# Mutating a nanobody against a Cyanobium DOMON-like protein

The target is a DOMON-like domain-containing protein from an unclassified Cyanobium.

Target sequence (possibly one domain of the protein): MARHPFELVPFPDPTPTDSTASGPTTALTNPKLTIQGQLSLDPREQGGPALELLIELTTAAGHPGLEALLIPEAQATPGAPRRDGLWEHTCLECFVAPAGQPSYLEFNLCPDGAWNVYALEGYRQGLKPAAGFDALPFDCQRSASALSLSLRCQLPEAWATATAFDWQVSAVLEQRGGLLSYWALRHPAGAADFHARPQWTQASPL

Starting nanobody, numbered sequentially along the chain: QVQLVETGGGLVQPGGSLRLSCTASGFIFDGGSMTWYRQAPGKQRELVAVIKAYSGETNYTDSVRGRFTISRDNTKNMVYLQMNSLKPEDTAVYYCNVNFGGSWGQGTQVTVSS

Co-folded model of the target and the binder:
Amino acid sequence: MARHPFELVPFPDPTPTDSTASGPTTALTNPKLTIQGQLSLDPREQGGPALELLIELTTAAGHPGLEALLIPEAQATPGAPRRDGLWEHTCLECFVAPAGQPSYLEFNLCPDGAWNVYALEGYRQGLKPAAGFDALPFDCQRSASALSLSLRCQLPEAWATATAFDWQVSAVLEQRGGLLSYWALRHPAGAADFHARPQWTQASPL
Amino acid sequence: QVQLVETGGGLVQPGGSLRLSCTASGFIFDGGSMTWYRQAPGKQRELVAVIKAYSGETNYTDSVRGRFTISRDNTKNMVYLQMNSLKPEDTAVYYCNVNFGGSWGQGTQVTVSS
């Protein structure tokens, strides 16, 4: 089982034009936040590989960190149905596909326990709820200075013969006032676009 | 790249109204938001209003809540800020922005004075 550690980077705040440069852009910057974790793909189960994902968001000592964020409170409702639009609020995400295939899954995980898994046929094409996911249990724990999320699920049986995977891990963090920040392994130039396949980790072997 | 053009500013008396417009182009939208900010002379740029692209949910800073309305026309990639009951403290250069990146536009000046 190969474990892949990662750290997410924020998409940078917009830079003002020269004619408007009298104010700092730091009002758009999150506090000193670190988002780290690891991903693994384990072929030991029959059917598709097991996906394991651990994500931890932490703040530097002495910074308000998580208090500046809107983190939905946990709702302990086992078997909660899918929910759309999770990315408009604090949401942890994972994208995964067999290497060389255009189709992929997008996992959306909200700290309140809501989830969705979308299947896409190619870059932002054919988005629909992924078949085979009736529930998606994951653990999410938070304190004043940390938010942890762990997921273990089985990927589709159709992927049982895949030998390498492309993947992305990302996060959308909502600040007070509704402003969003975007975090990923890497960002394309000019846009926070988590679907941009060249920015994913490529061809990780099982 | 995202390109932003703000229009609709001007001089208005206290209690008056203005409607600002923002055209965003070069924008591939799937989960972002559009925002209005303002910067008064000698002050830091501050958030005014946010609109979420999927749900249409809005948020406002306390000083404008109930007086300003952010809205979006998805068919035209335009965002608006309707400003009513304007006060002298609303005097600022107003900017729109998108969370996916890009740069600031030139902004549009709003001046509220008697």

All structures and outcomes here come from computation, and none was measured in an experiment.

## Trial 1: K52Q

The K52Q variant was predicted to bind far worse than the starting nanobody, our initial working design. K52, in CDR2, had formed a salt bridge with the target's E174, hydrogen bonded to the backbone of E88, and packed against E88 and G178. With glutamine, the binder could not be placed reliably. Glutamine can donate hydrogen bonds but is shorter and uncharged, so this acidic patch probably needs lysine's charge and reach.

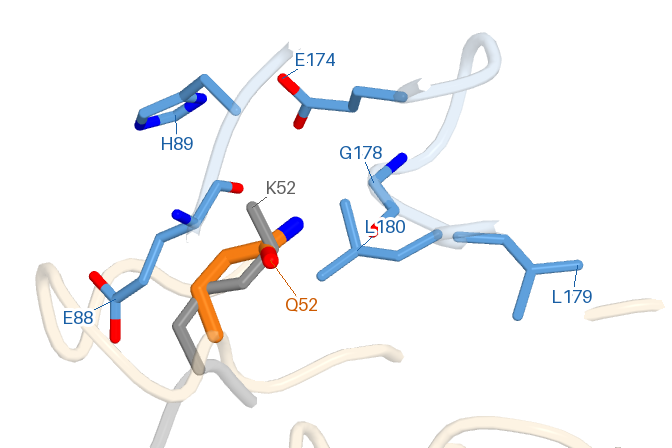
K52Q laid onto the earlier pose near E88, E174 and G178, with the old side chain in gray, the new one in orange and target residues in blue. Here and below, any dashes link polar atoms that lie close in one sampled model; a bond that most other predictions lack is treated as absent in the text.

## Trial 2: N59L

For N59L, the predicted verdict was a large loss. The CDR2 asparagine had rested against G177 in a target loop, and the leucine variant had no dependable pose. Leucine is similar in size but nonpolar, and may be a poor partner for the exposed backbone around a glycine. One packing contact does not really explain so large a drop, though.

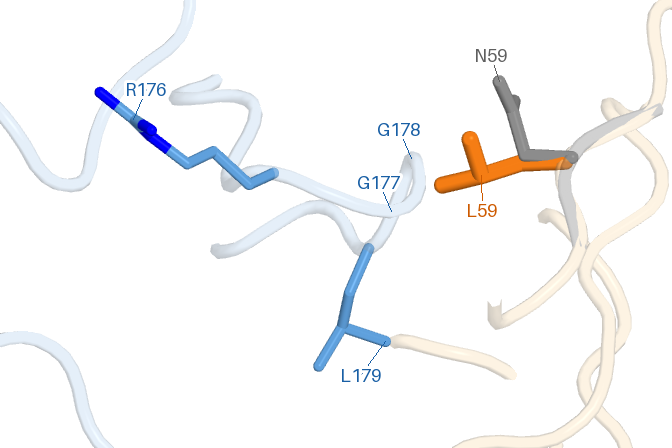
N59L overlaid on the earlier pose, beside target residues R176 through L179.

## Trial 3: S55G

With S55G, the binder was expected to fall far below the working design. S55 had hydrogen bonded to the target's E88 through both its side chain and its backbone. Glycine removes the hydroxyl and makes CDR2 more flexible, and either could explain why no convincing binding arrangement emerged.

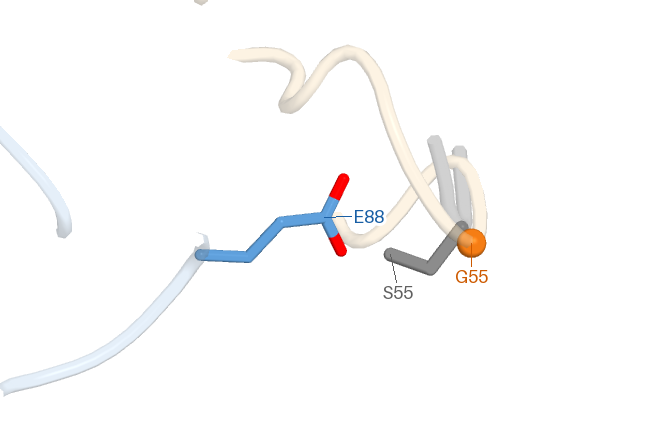
S55G superimposed on the earlier pose, next to the target's E88.

## Trial 4: I28W

The I28W change left predicted affinity about the same. Neither side chain at this CDR1 position made lasting contact with the target, so the larger ring apparently had nothing to grip. Elsewhere, the binder's K52 lost its packing on G178 at no evident cost. The working design kept isoleucine.

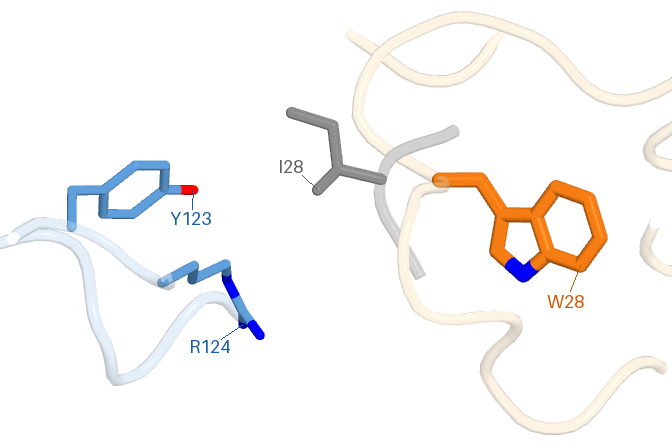
I28W shown with the target's Y123 and R124.

## Trial 5: G102I

The computed binding call for G102I was no real change. In CDR3, glycine had only grazed the target's P14, T15 and G190, whereas isoleucine packed against F11 and G190. Meanwhile the binder's L47 lost its contact with G177, and E57 lost its hydrogen bond to H89. The gains and losses may have cancelled, and the mutation was not kept.

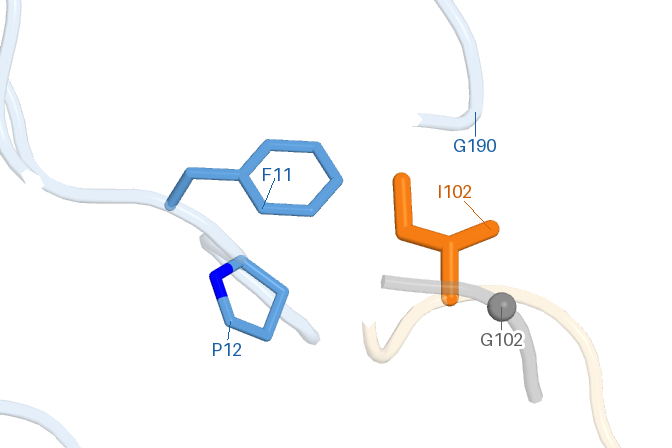
G102I alongside target residues F11, P12 and G190.

## Trial 6: E57H

The E57H variant was modelled as a weaker binder. E57, in CDR2, sat close to the like charge of the target's E174, but it also hydrogen bonded to H89. Histidine removed the negative charge, yet left the pose uncertain. The bond to H89 may be worth more than the repulsion costs, perhaps because the binder's K52 offsets the acidity nearby.

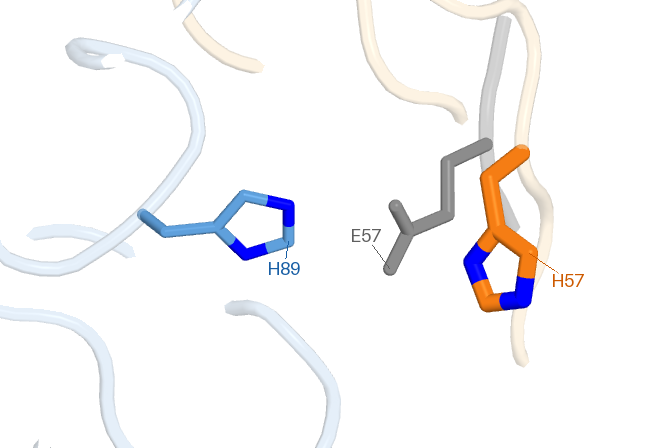
E57H next to the target's H89.

## Trial 7: F100I

F100I came out as a predicted gain and entered the working design. The CDR3 phenylalanine had packed on the target's Y182 and A192, with a backbone-to-backbone hydrogen bond to A192. Isoleucine kept that bond and the Y182 contact but gave up the packing on A192. The contacts alone do not explain the improvement. One possibility is that a beta-branched residue favors a backbone shape suited to the hydrogen bond.

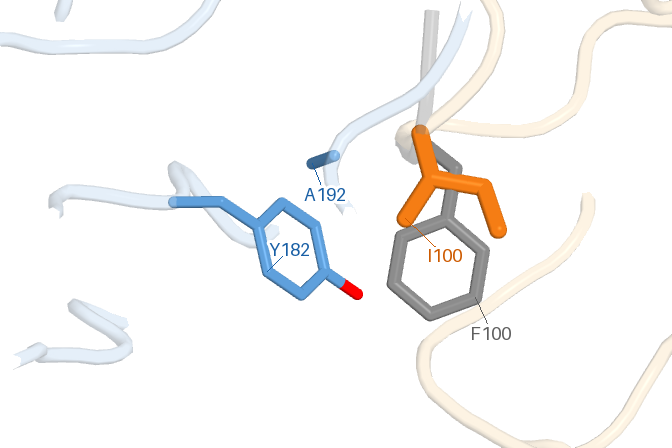
F100I with target residues Y182 and A192.

## Trial 8: S33V

With S33V, the binder was predicted to rank above the working design, and the mutation was carried forward. Serine at this CDR1 position had only brushed the target's G178, L180 and Y182. Valine packed against L180, and a small hydrophobic side chain is plausibly a better neighbor for that leucine than a hydroxyl is.

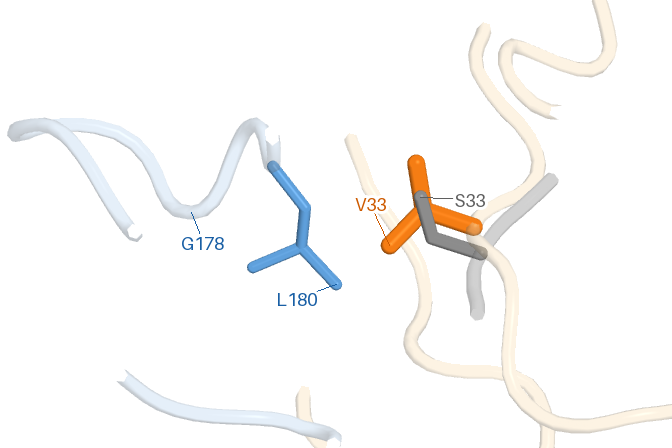
S33V beside the target's G178 and L180.

## Trial 9: K52T and S55N

Together, K52T and S55N sharply decreased predicted affinity. The two original CDR2 residues had held the target's E88 between them, with K52 also pairing with E174. The double mutant had no trustworthy pose. Threonine's lack of charge and reach fits the K52Q result, but the two mutations' effects cannot be separated.

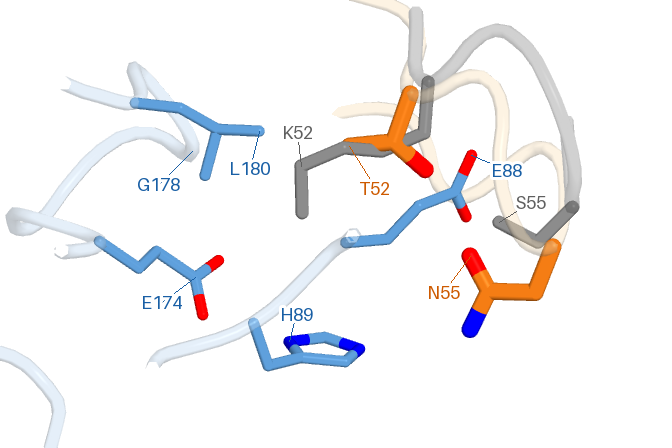
K52T and S55N laid onto the earlier pose, near target residues E88, H89 and E174.

## Trial 10: N99D

The predicted call for N99D was a gain, and it joined the working design. The CDR3 asparagine had hydrogen bonded to the backbone of the target's L180. Aspartate instead hydrogen bonded to Y182 and packed against it. The two side chains are nearly the same shape, but a carboxylate is a strong acceptor for a tyrosine hydroxyl, which may account for the benefit.

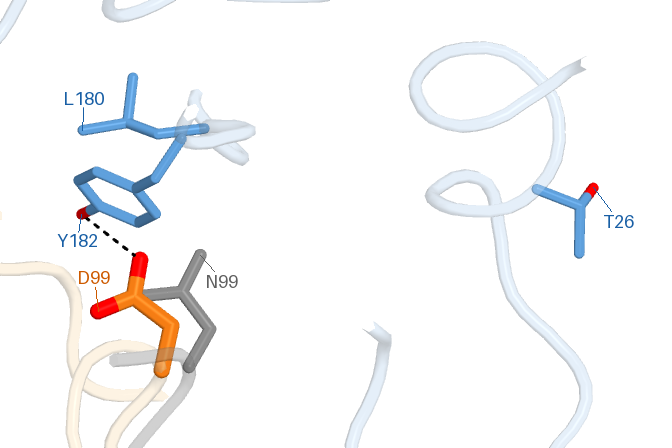
N99D among target residues T26, L180 and Y182.

## Trial 11: S103L

The S103L variant was expected to bind less well. Serine, at the end of CDR3, had lightly touched the target's P14, and leucine found no stable contact. The binder also lost V50's packing on G178 and I100's packing on A192, which had reappeared in the working design. Leucine may have disturbed the fit indirectly while adding nothing itself.

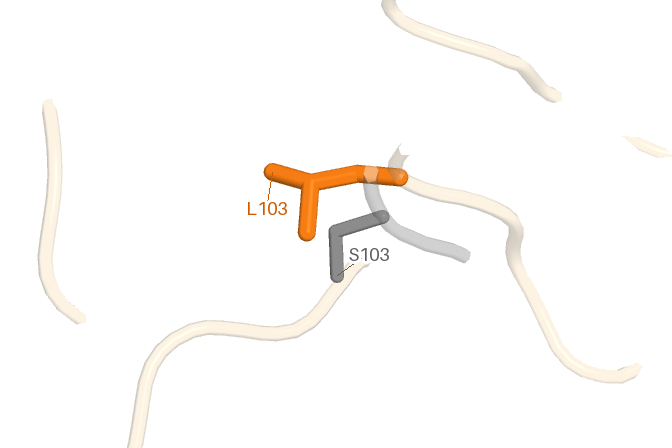
S103L, with no target residue near enough to draw.

## Trial 12: N59G and G101P

For N59G with G101P, the modelled verdict was a heavy loss. N59 had packed on the target's G177, while G101 in CDR3 had just skimmed G190. The variant could not be positioned with confidence. Glycine removes the side chain at 59 and proline constrains the CDR3 backbone, so either or both could be responsible.

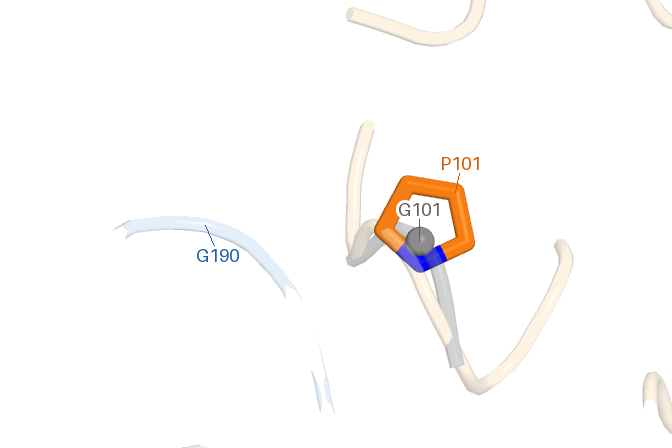
G101P from the double mutant, overlaid on the earlier pose near the target's G190.

## Trial 13: D99T

With D99T, predicted binding fell well below that of the working design. Aspartate's hydrogen bond and packing with the target's Y182 disappeared, and threonine made no consistent contact. The binder shifted, and its D30 formed a salt bridge with R124 that evidently did not compensate. Asparagine and aspartate had both found hydrogen bond partners here, so threonine may simply be too short.

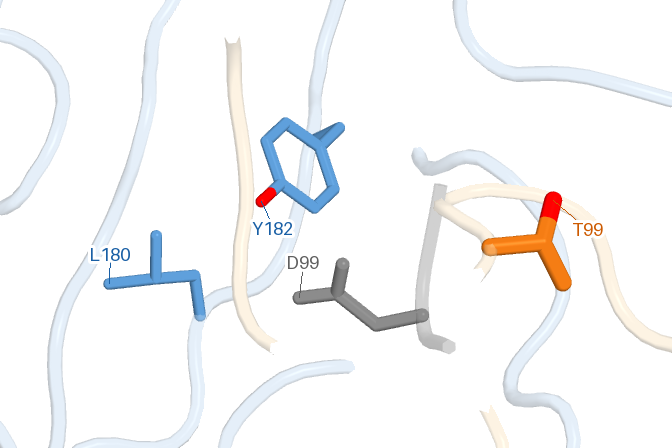
D99T beside target residues L180 and Y182.

## Trial 14: N59A

The N59A change greatly lowered computed affinity. The pose moved, and alanine packed on the target's G178 and L179 where asparagine had met G177. New contacts appeared between the binder's G31 and W87, V33 and E88, and W104 and G190. However, V50 and K52 came away from G178, and D99 lost its hydrogen bond to Y182. Taken with N59L, this suggests that asparagine's particular shape and polarity help keep the binder in register.

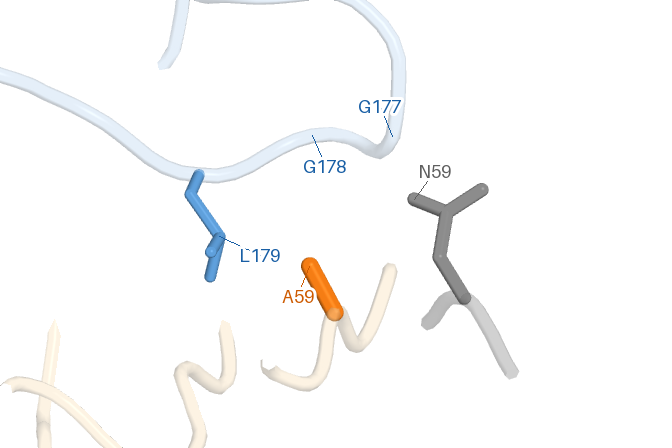
N59A with the target's G177, G178 and L179.

## Trial 15: K52E

The K52E variant was predicted to bind much more weakly, and it yielded no credible pose. It put a negative charge where lysine had bridged to the target's E174 and held E88. Repulsion is likely, although the result with neutral glutamine suggests that losing lysine is damaging enough on its own.

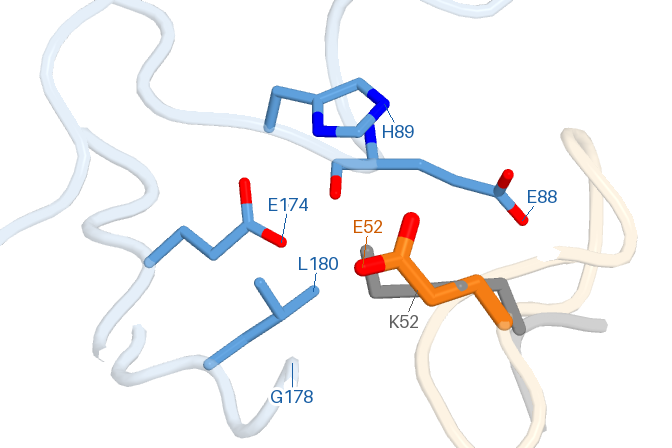
K52E superimposed on the earlier pose, near target residues E88, E174 and G178.

## Trial 16: N97K and G101T

N97K with G101T was a predicted gain, and both CDR3 mutations were kept. N97 had been making only slight contact with the target's P14, whereas lysine formed a salt bridge with D13. Position 101 stayed peripheral, with glycine grazing G190 and threonine grazing F11, G190 and A191.

In the framework, G42 gained backbone hydrogen bonds with the target's S22, and Q44 bonded to the backbone of D18. I100 lost its packing on A192, as did W104 on P14. The salt bridge is an appealing explanation, but neither mutation was tried alone, so the credit belongs to the pair.

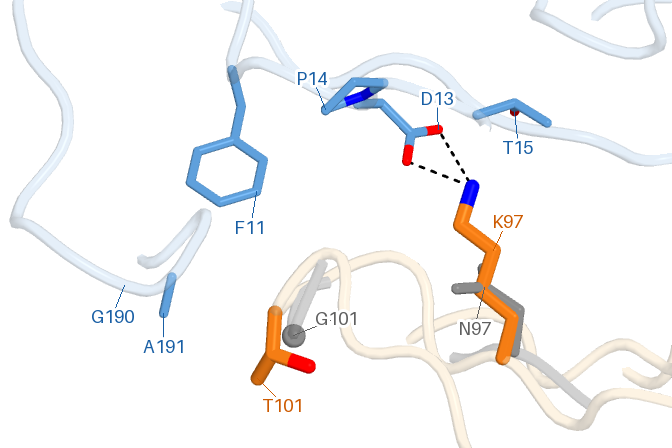
N97K and G101T near target residues F11, D13, P14, G190 and A191.

## The best design

The best design carried S33V, N97K, N99D, F100I and G101T. It was predicted to bind far better than the starting nanobody, with a confidently modelled interface.

Its sequence: QVQLVETGGGLVQPGGSLRLSCTASGFIFDGGVMTWYRQAPGKQRELVAVIKAYSGETNYTDSVRGRFTISRDNTKNMVYLQMNSLKPEDTAVYYCKVDITGSWGQGTQVTVSS

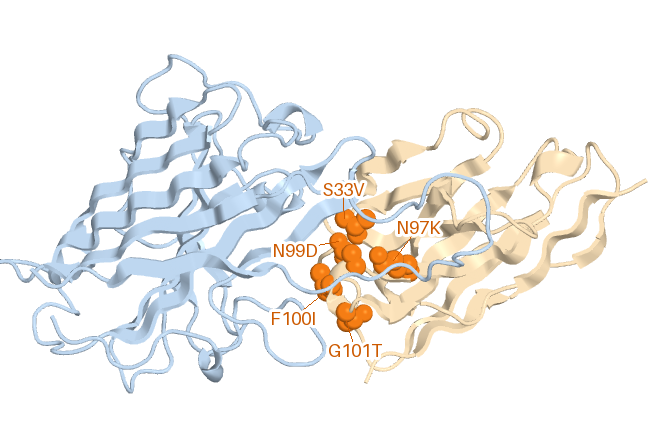
The whole final complex, with the target in pale blue, the binder in pale orange and the side chains that differ from the start as orange spheres.

## What this target wants

The predictions favor a polar CDR2 against the target's E88, H89 and E174. That means a long, positive lysine at binder position 52, a serine hydroxyl at 55 and glutamate at 57 to bond with H89. Asparagine is preferred at 59, against G177. Y54 packs on the patch from D84 to E88, though it was never varied.

On the strand bearing L180 and Y182, the models favor a small hydrophobic valine at binder position 33, an aspartate acceptor at 99, and isoleucine at 100 with its backbone bonded to A192. Lysine at 97, facing D13, was favored in combination with threonine at 101. Framework residues G42, Q44, R45, E46 and W104 meet the target's loop from P14 to T26, although their importance was not tested.

The predictions argue against removing or reversing the charge at 52, replacing N59, and putting glycine at 55, histidine at 57 or threonine at 99. They also give no reason to add hydrophobic bulk at the margins, which brought no computed benefit at 28 or 102 and a loss at 103.